The target is a TIR domain-containing protein from Dreissena polymorpha, possibly a single domain of it: MFQYDAYLSYDDHETSLVVRTIHTKLEVDSNLRLNIRDRDFPLGDINALNIVEAISSSRKTILLLSRHSLKNKWCRFEINIAIIEAITTNRPVTVIVYVEDIPARFLPKEVSKLLQDSPVLDFPKDTDASQNAFWNSLKDCISR

The starting binder is a nanobody, numbered sequentially along its chain: EVQLVESGGGLVQAGGSLRLSCVASGIDPLTHMMAWYRQPPGNERDWVATILYGRLYYADSVKGRFTVSRDNAKNTLYLQMNSLEPEDTATYYCWDDDNRIWGQGTLVTVSS

Predicted starting complex, target first:
């Protein structure tokens, strides 16, 4: 039914993490199909139409939250479009992944509300043991 | 039919260099996203490097020592490996992301 299992919302500071780690773990190792703007957007153009199409054609939208993404106007737009998608289609859309610690005072209201209703995961920092649990939880969140 | 064939592996002493090739057939000029992976003996496959359009990404363990390049006229992806260490011993695989296929691999052994 969906063209993609998940759309990834990220700031350019996380592009390396997306291309190297998330792509490997979810697509190469687990055969999921991600929409990754640096690979999948026509001409590489970030615009409202491409974002709306990416979110609507994906089962889930994974929000990679960092201090950079919260200041990025397109990442903020993606959060709002994902909220609208969930309302208009009456389905769970968002999965939240913290790639760094963010004090609650820095979270916009729309993010604070999403934390109450969405799966929230913390990207593992160092150890291989916590990484397996994280990847299994993330794959489970995407499949629902 | 799309096929990837790696070559250039072999035995080399620590500090040496090797150049791996991945020749693609059955695809349009090399696709947007291709990557190198490696599998050390007895271990899981590790990501090494990716080319996405014109951008290059490297694993921390190889950054500064390995370089990815491509020659579209020969439909070939390269991995130049310098300052090789015994930890670089692995079978190296080329990955084509658009077609989701692996090559057969080429063995690199780095001796002390």
């Amino acid at each position: 039914m969906f063209q993609y299992d998940a759309y990834l919302s990220y700031d350019d500071h996380e592009t390396s993490l997306v291309v190297r780690t998330i792509h490997t773990k979810l697509e190469v190792d687990s055969n999921l199909r991600l929409n990754i703007r640096d690979r999948d957007f026509p001409l590489g153009d970030i615009n409202a139409l491409n974002i709306v199409e990416a979110i609507s054609s994906s089962r889930k939208t994974i929000l990679l939250l960092s201090r950079h993404s919260l200041k990025n106007k397109w990442c903020r737009f993606e959060i709002n479009i994902a909220i609208i998608e969930a309302i208009t289609t009456n389905r769970p859309v968002t999965v939240i992944v913290y790639v760094e610690d963010i004090p609650a005072r820095f979270l916009p209201k729309e993010v604070s509300k999403l934390l109450q209703d969405s799966p929230v995961l913390d990207f593992p920092k160092d150890t291989d043991a916590s990484q397996n649990a994280f990847w299994n939880s993330l794959k489970d969140c995407i499949s629902r | 039919e799309v096929q990837l064939v790696e070559s250039g592996g072999g035995l080399v002493q620590a500090g040496g260099s090797l150049r791996l090739s991945c020749v693609a057939s059955g695809i349009d000029p090399l696709t947007h996203m291709m990557a190198w992976y490696r599998q050390p003996p007895g271990n899981e496959r590790d990501w090494v490097a990716t080319i996405l359009y014109g951008r290059l990404y490297y694993a921390d363990s190889v950054k500064g020592r390995f370089t990815v390049s491509r020659d579209n006229a020969k439909n070939t992806l390269y991995l130049q490996m310098n300052s090789l260490e015994p930890e670089d011993t692995a079978t190296y695989y080329c990955w084509d992301d658009d077609n989701r296929i692996w090559g057969q691999g080429t063995l690199v052994t780095v001796s002390s």

The site centers on the target's helical stretch from T15 to V28, along with N31 to R33 and the region around D38 and R39. All structures and effects here are computed, not measured by experiment. Each round is compared with the reference, the best design so far, and its mutations are kept only if it wins.

## Round 1

Are M33N, T50W, R55H and Y57H likely to hurt the interaction? Yes, they are predicted to hurt it badly. In the reference, M33 rests against target H23 and R39, T50 against V19, and Y57 along T15, S16 and V19, while R55 pairs with target D38. The variant cannot be placed reliably, so no single cause emerges.

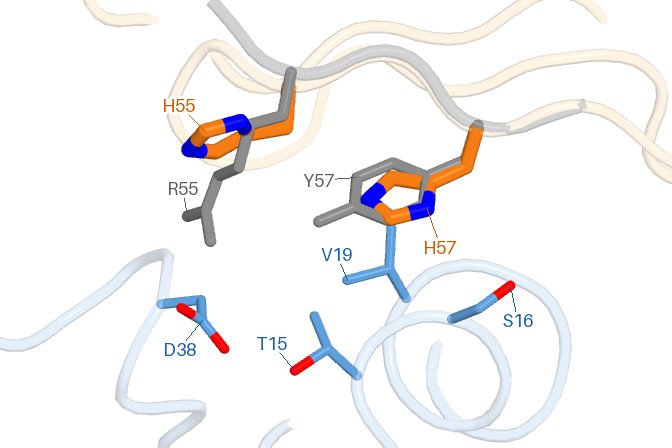
Y57H and R55H laid onto the earlier pose near target T15, S16, V19 and D38, with old side chains gray, new ones orange and target residues blue. These views use one predicted model apiece and draw its polar contacts as dashes; only those that persist from model to model count as bonds in the text.

## Round 2

Would a variant with M33S, L52H, R55N and D97N outcompete the reference? No, it would plausibly lose by a wide margin. Its position on the target is uncertain. Polar groups replace M33 and L52, which both lie against target R39, and D97N removes the charge that pairs with it, so that arginine may be left poorly held.

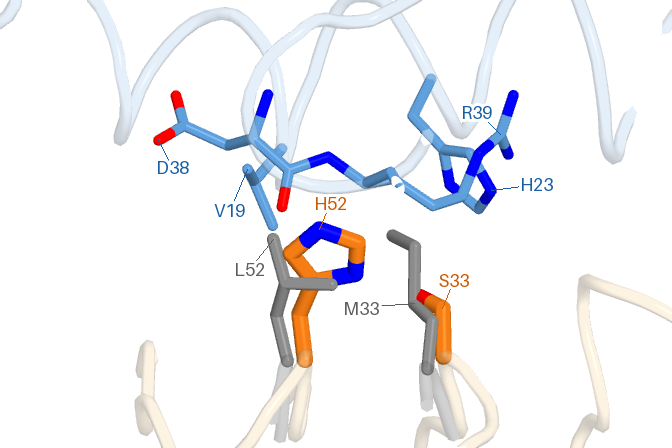
L52H and M33S laid onto the earlier pose near target V19, H23, D38 and R39.

## Round 3

How do Y53R and Y57F alter recognition of the target? Predicted recognition improves, and both join the reference. Y53 hydrogen-bonds to the backbone of target R39, whereas R53 also reaches that of D38 and F41. Arginine's long, donor-rich side chain suits exposed carbonyls, which may explain the gain. F57 keeps tyrosine's contacts with target T15, S16 and V19, so the hydroxyl looks dispensable.

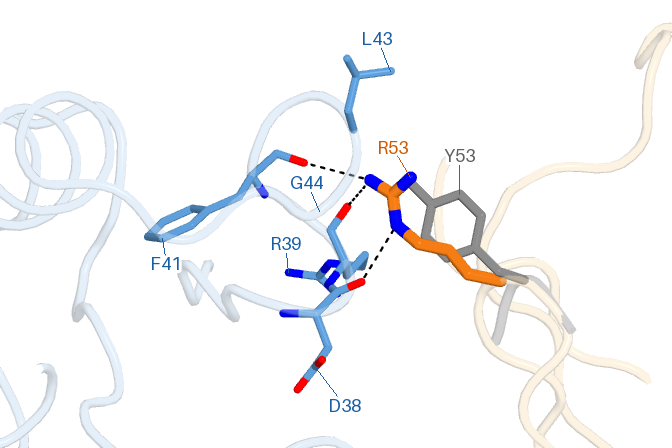
Y53R beside target D38, R39 and F41.

## Round 4

Are W95L and R100D likely to weaken binding? Yes, the predicted loss is large. W95 lies against target V28, and R100 forms a salt bridge with target E27 and hydrogen bonds to N31 and the L32 backbone. No dependable pose emerges, but leucine offers less surface, and aspartate could repel E27.

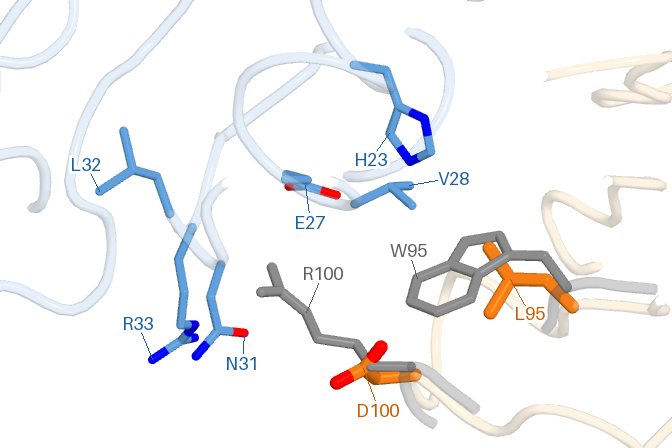
R100D and W95L near target E27, V28, N31 and L32.

## Round 5

Would R55G with R100S beat the reference? No, it is expected to fall far behind. The arginines pair with target D38 and E27 respectively, and neither replacement has the charge or length to do so. With no trustworthy placement for the variant, the two effects cannot be separated.

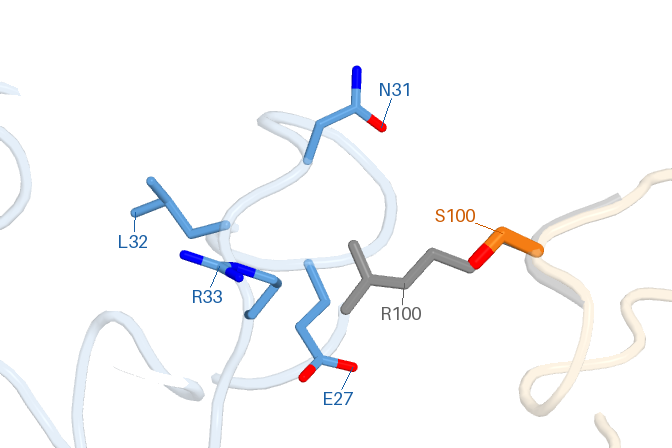
R100S near target E27, N31 and L32.

## Round 6

What do P29Q and M33W do to recognition? It improves in the model, and both are carried forward. W33 keeps methionine's contacts with target H23 and R39 and adds V19 and I36. The broad ring probably fills this partly hydrophobic patch better. Position 29 has no lasting contact either way, though an indirect effect remains possible.

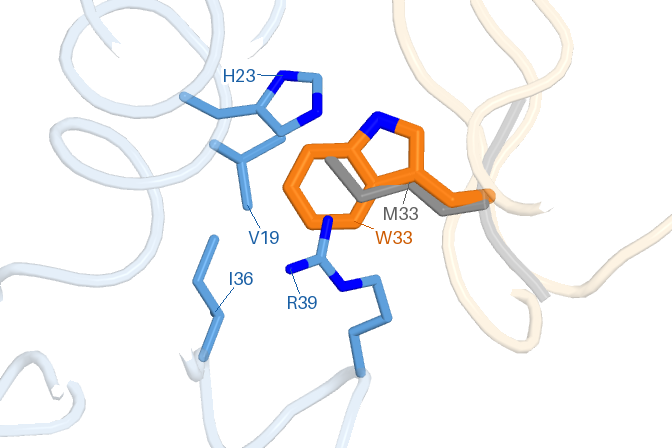
M33W among target V19, H23, I36 and R39.

## Round 7

Are R53L, F57E, Y58K and R100K likely to hurt the interaction? Yes, the prediction is far worse, with no clear pose. Leucine cannot make R53's side-chain hydrogen bond to the target R39 backbone, and glutamate brings charge where F57 covers target V19. Lysine keeps R100's charge but has fewer donors for target N31 and L32. Y58 only grazes target R20.

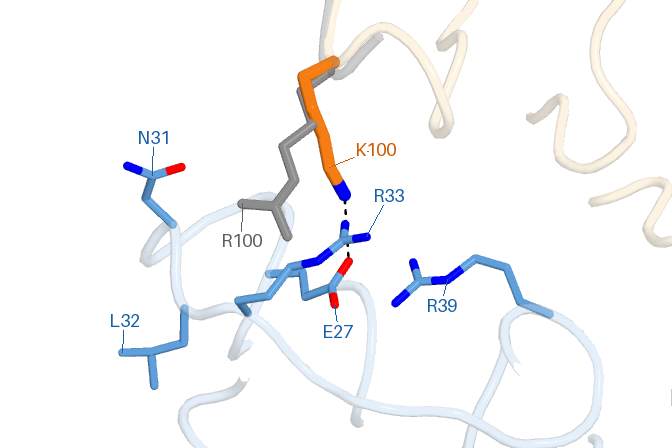
R100K near target E27, N31 and L32.

## Round 8

Would L52Y, R53I, F57I and A59M together outcompete the reference? No, they would plausibly lose heavily. Y52 trades target R39 for V19, I53 loses the backbone hydrogen bond, and I57 keeps only V19. M59 gives up alanine's faint contact with target R20, and R55 separates from target D38. The grip of the binder's CDR2 loop appears to loosen throughout.

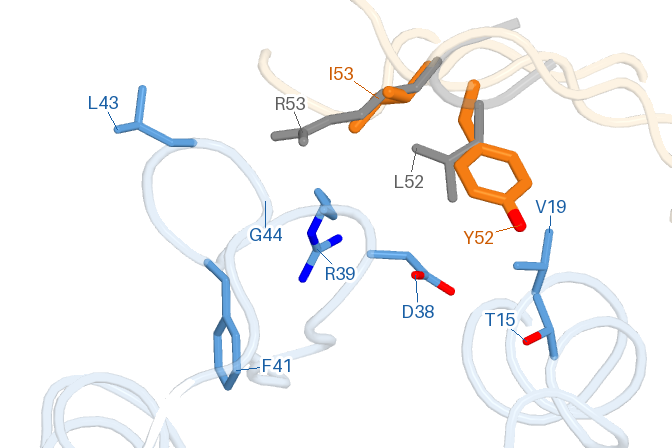
L52Y and R53I near target V19, D38, R39 and F41.

## Round 9

How do R55H and F57L change recognition? It is predicted to worsen sharply. H55 merely brushes target D38, where arginine forms a salt bridge. L57 retains target S16 and V19 but misses T15, perhaps because leucine spans less of the helix than a flat ring does.

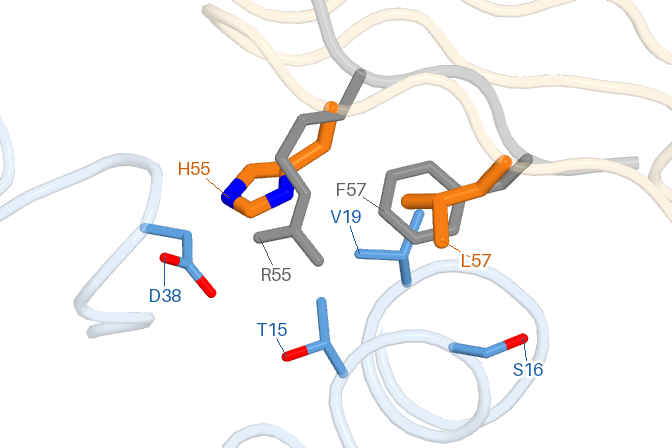
F57L and R55H beside target T15, S16, V19 and D38.

## Round 10

Are L52M, R55K, D97Q and R100T likely to weaken binding? Yes, predicted binding is weaker. M52 and K55 preserve their predecessors' contacts. However, Q97 loses the salt bridge to target R39 and the hydrogen bond to H23, while T100 lets go of target E27, N31 and L32. These losses in the CDR3 loop are the likeliest cause. F57 also slips off target S16, and new contacts from R53 to target R39 and W95 to target H23 do not compensate.

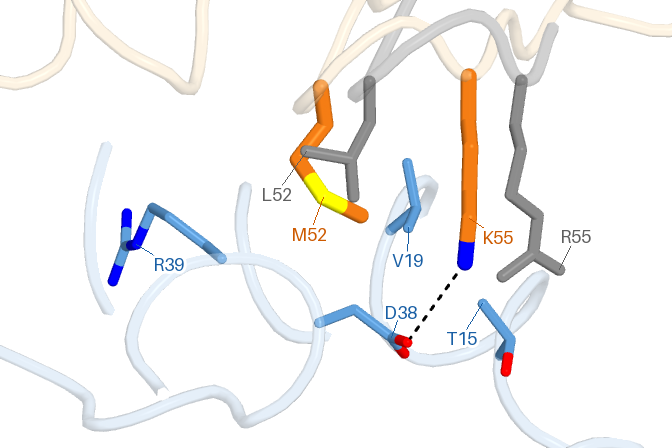
L52M and R55K near target D38 and R39.

## Round 11

Would L52Y with F57L beat the reference? No, it is expected to lose by a long way. Y52 again touches target V19 and D38 but not R39, and L57 holds only V19. The salt bridges from R55 to target D38 and from D60 to target R20 also disappear, suggesting that the binder sits differently.

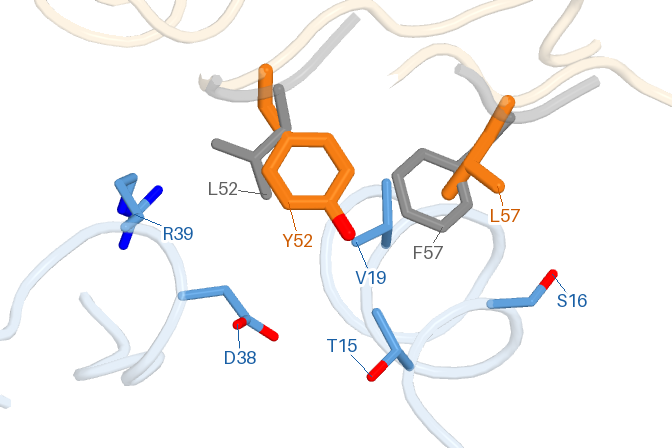
L52Y and F57L near target T15, S16, V19, D38 and R39.

## Round 12

How do R53W, R55K, F57E and D98E affect recognition? It becomes much worse in the model. W53 bonds to the target backbone at D38 instead of R39, and L52 loses R39 too. K55 and E98 have no stable partners. E57 gains a hydrogen bond to target S16 but loses T15 and places a charge against nonpolar V19, probably a poor trade. A new bond from R100 to the target E27 backbone does not rescue the design.

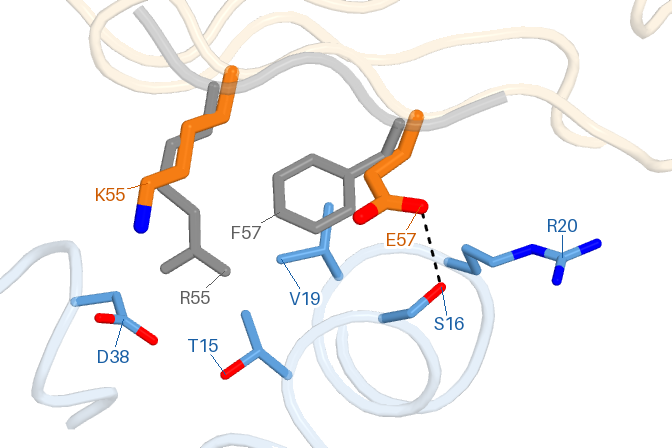
F57E and R55K near target T15, S16, V19 and D38.

## Round 13

Are R53P, F57D, Y58R and D97E likely to hurt the interaction? Yes, severely by prediction, and the pose is unresolved. Proline has no donor for the target R39 backbone, and aspartate is a poor substitute for a ring over target V19. E97 keeps the charge that suits target R39, but its extra length could disturb the fit beside H23 and E27. Y58 has little contact to lose.

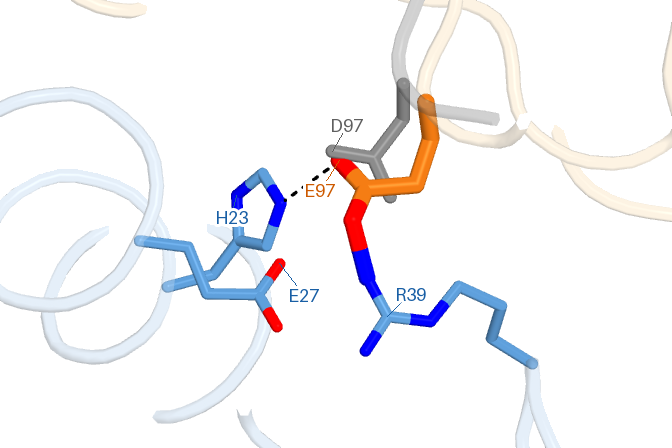
D97E near target H23, E27 and R39.

## Round 14

Would a variant with T31S, H32I, G54S and R55S outcompete the reference? Yes, plausibly it would, and all four are kept. Unlike H32, I32 settles against target R39, perhaps helping to enclose its long side chain. None of the serines makes a persistent contact. The design advances despite losing R55's salt bridge to target D38, so that bridge appears dispensable here and may not explain the earlier losses.

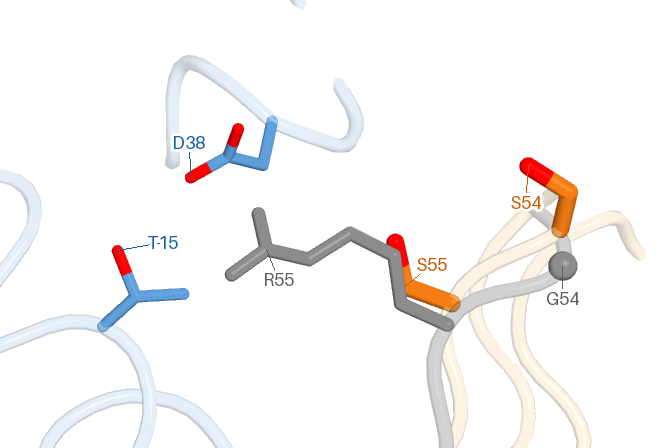
R55S and G54S near target T15 and D38.

## Round 15

What do W33L and R53H do to recognition? Predicted recognition falls steeply. L33 keeps target H23 and R39 but gives up V19 and I36. H53 only skims target D38, losing arginine's bonds to the D38, R39 and F41 backbone, and I32 leaves target R39. Both replacements seem to lack the necessary reach.

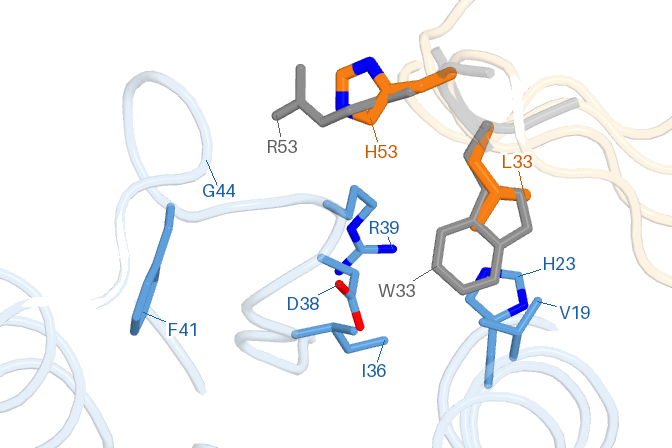
W33L and R53H near target V19, H23, I36, D38, R39 and F41.

## Round 16

Are L52Y and F57V likely to weaken binding? Yes, the modelled interaction is weaker. Y52 once more exchanges target R39 for V19, V57 loses target T15 and S16, and I32 also comes off R39. Since L52Y always accompanies a change at 57, its own cost remains unknown.

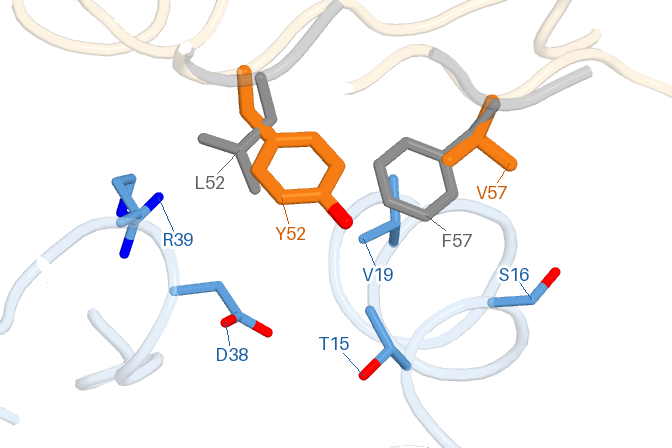
L52Y and F57V near target T15, S16, V19, D38 and R39.

## What the target wants

The best design, from round 14, carries P29Q, T31S, H32I, M33W, Y53R, G54S, R55S and Y57F. It has a confidently modelled interface and is predicted to bind far better than the start: EVQLVESGGGLVQAGGSLRLSCVASGIDQLSIWMAWYRQPPGNERDWVATILRSSLFYADSVKGRFTVSRDNAKNTLYLQMNSLEPEDTATYYCWDDDNRIWGQGTLVTVSS

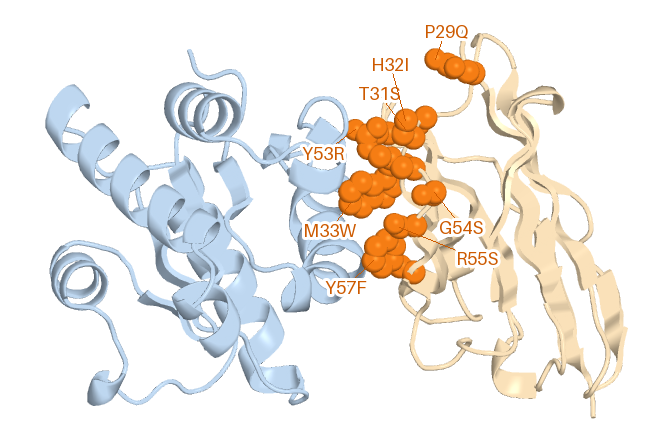
The final complex, with the target pale blue, the binder pale orange and side chains that differ from the start as orange spheres.

The predictions favor surrounding target R39 with nonpolar side chains at binder positions 32, 33 and 52, while D97 supplies the opposite charge. Tryptophan at 33 also reaches target V19, H23 and I36. Arginine suits 53, facing the target's D38 to F41 backbone, and 100, facing its E27, N31 and L32. An aromatic ring suits 57, along target T15, S16 and V19.

The remaining contacts persist from the start: Y37, W95 and W102 around target V28, T50 against target V19, and W47 and D60 at target R20. Position 55 does not appear to need a charge.

The predictions disfavor smaller residues at 33, acidic or aliphatic ones at 57, tyrosine at 52, and replacing R53, D97 or R100. Because mutations always arrive in groups, these preferences are inferences from recurring patterns.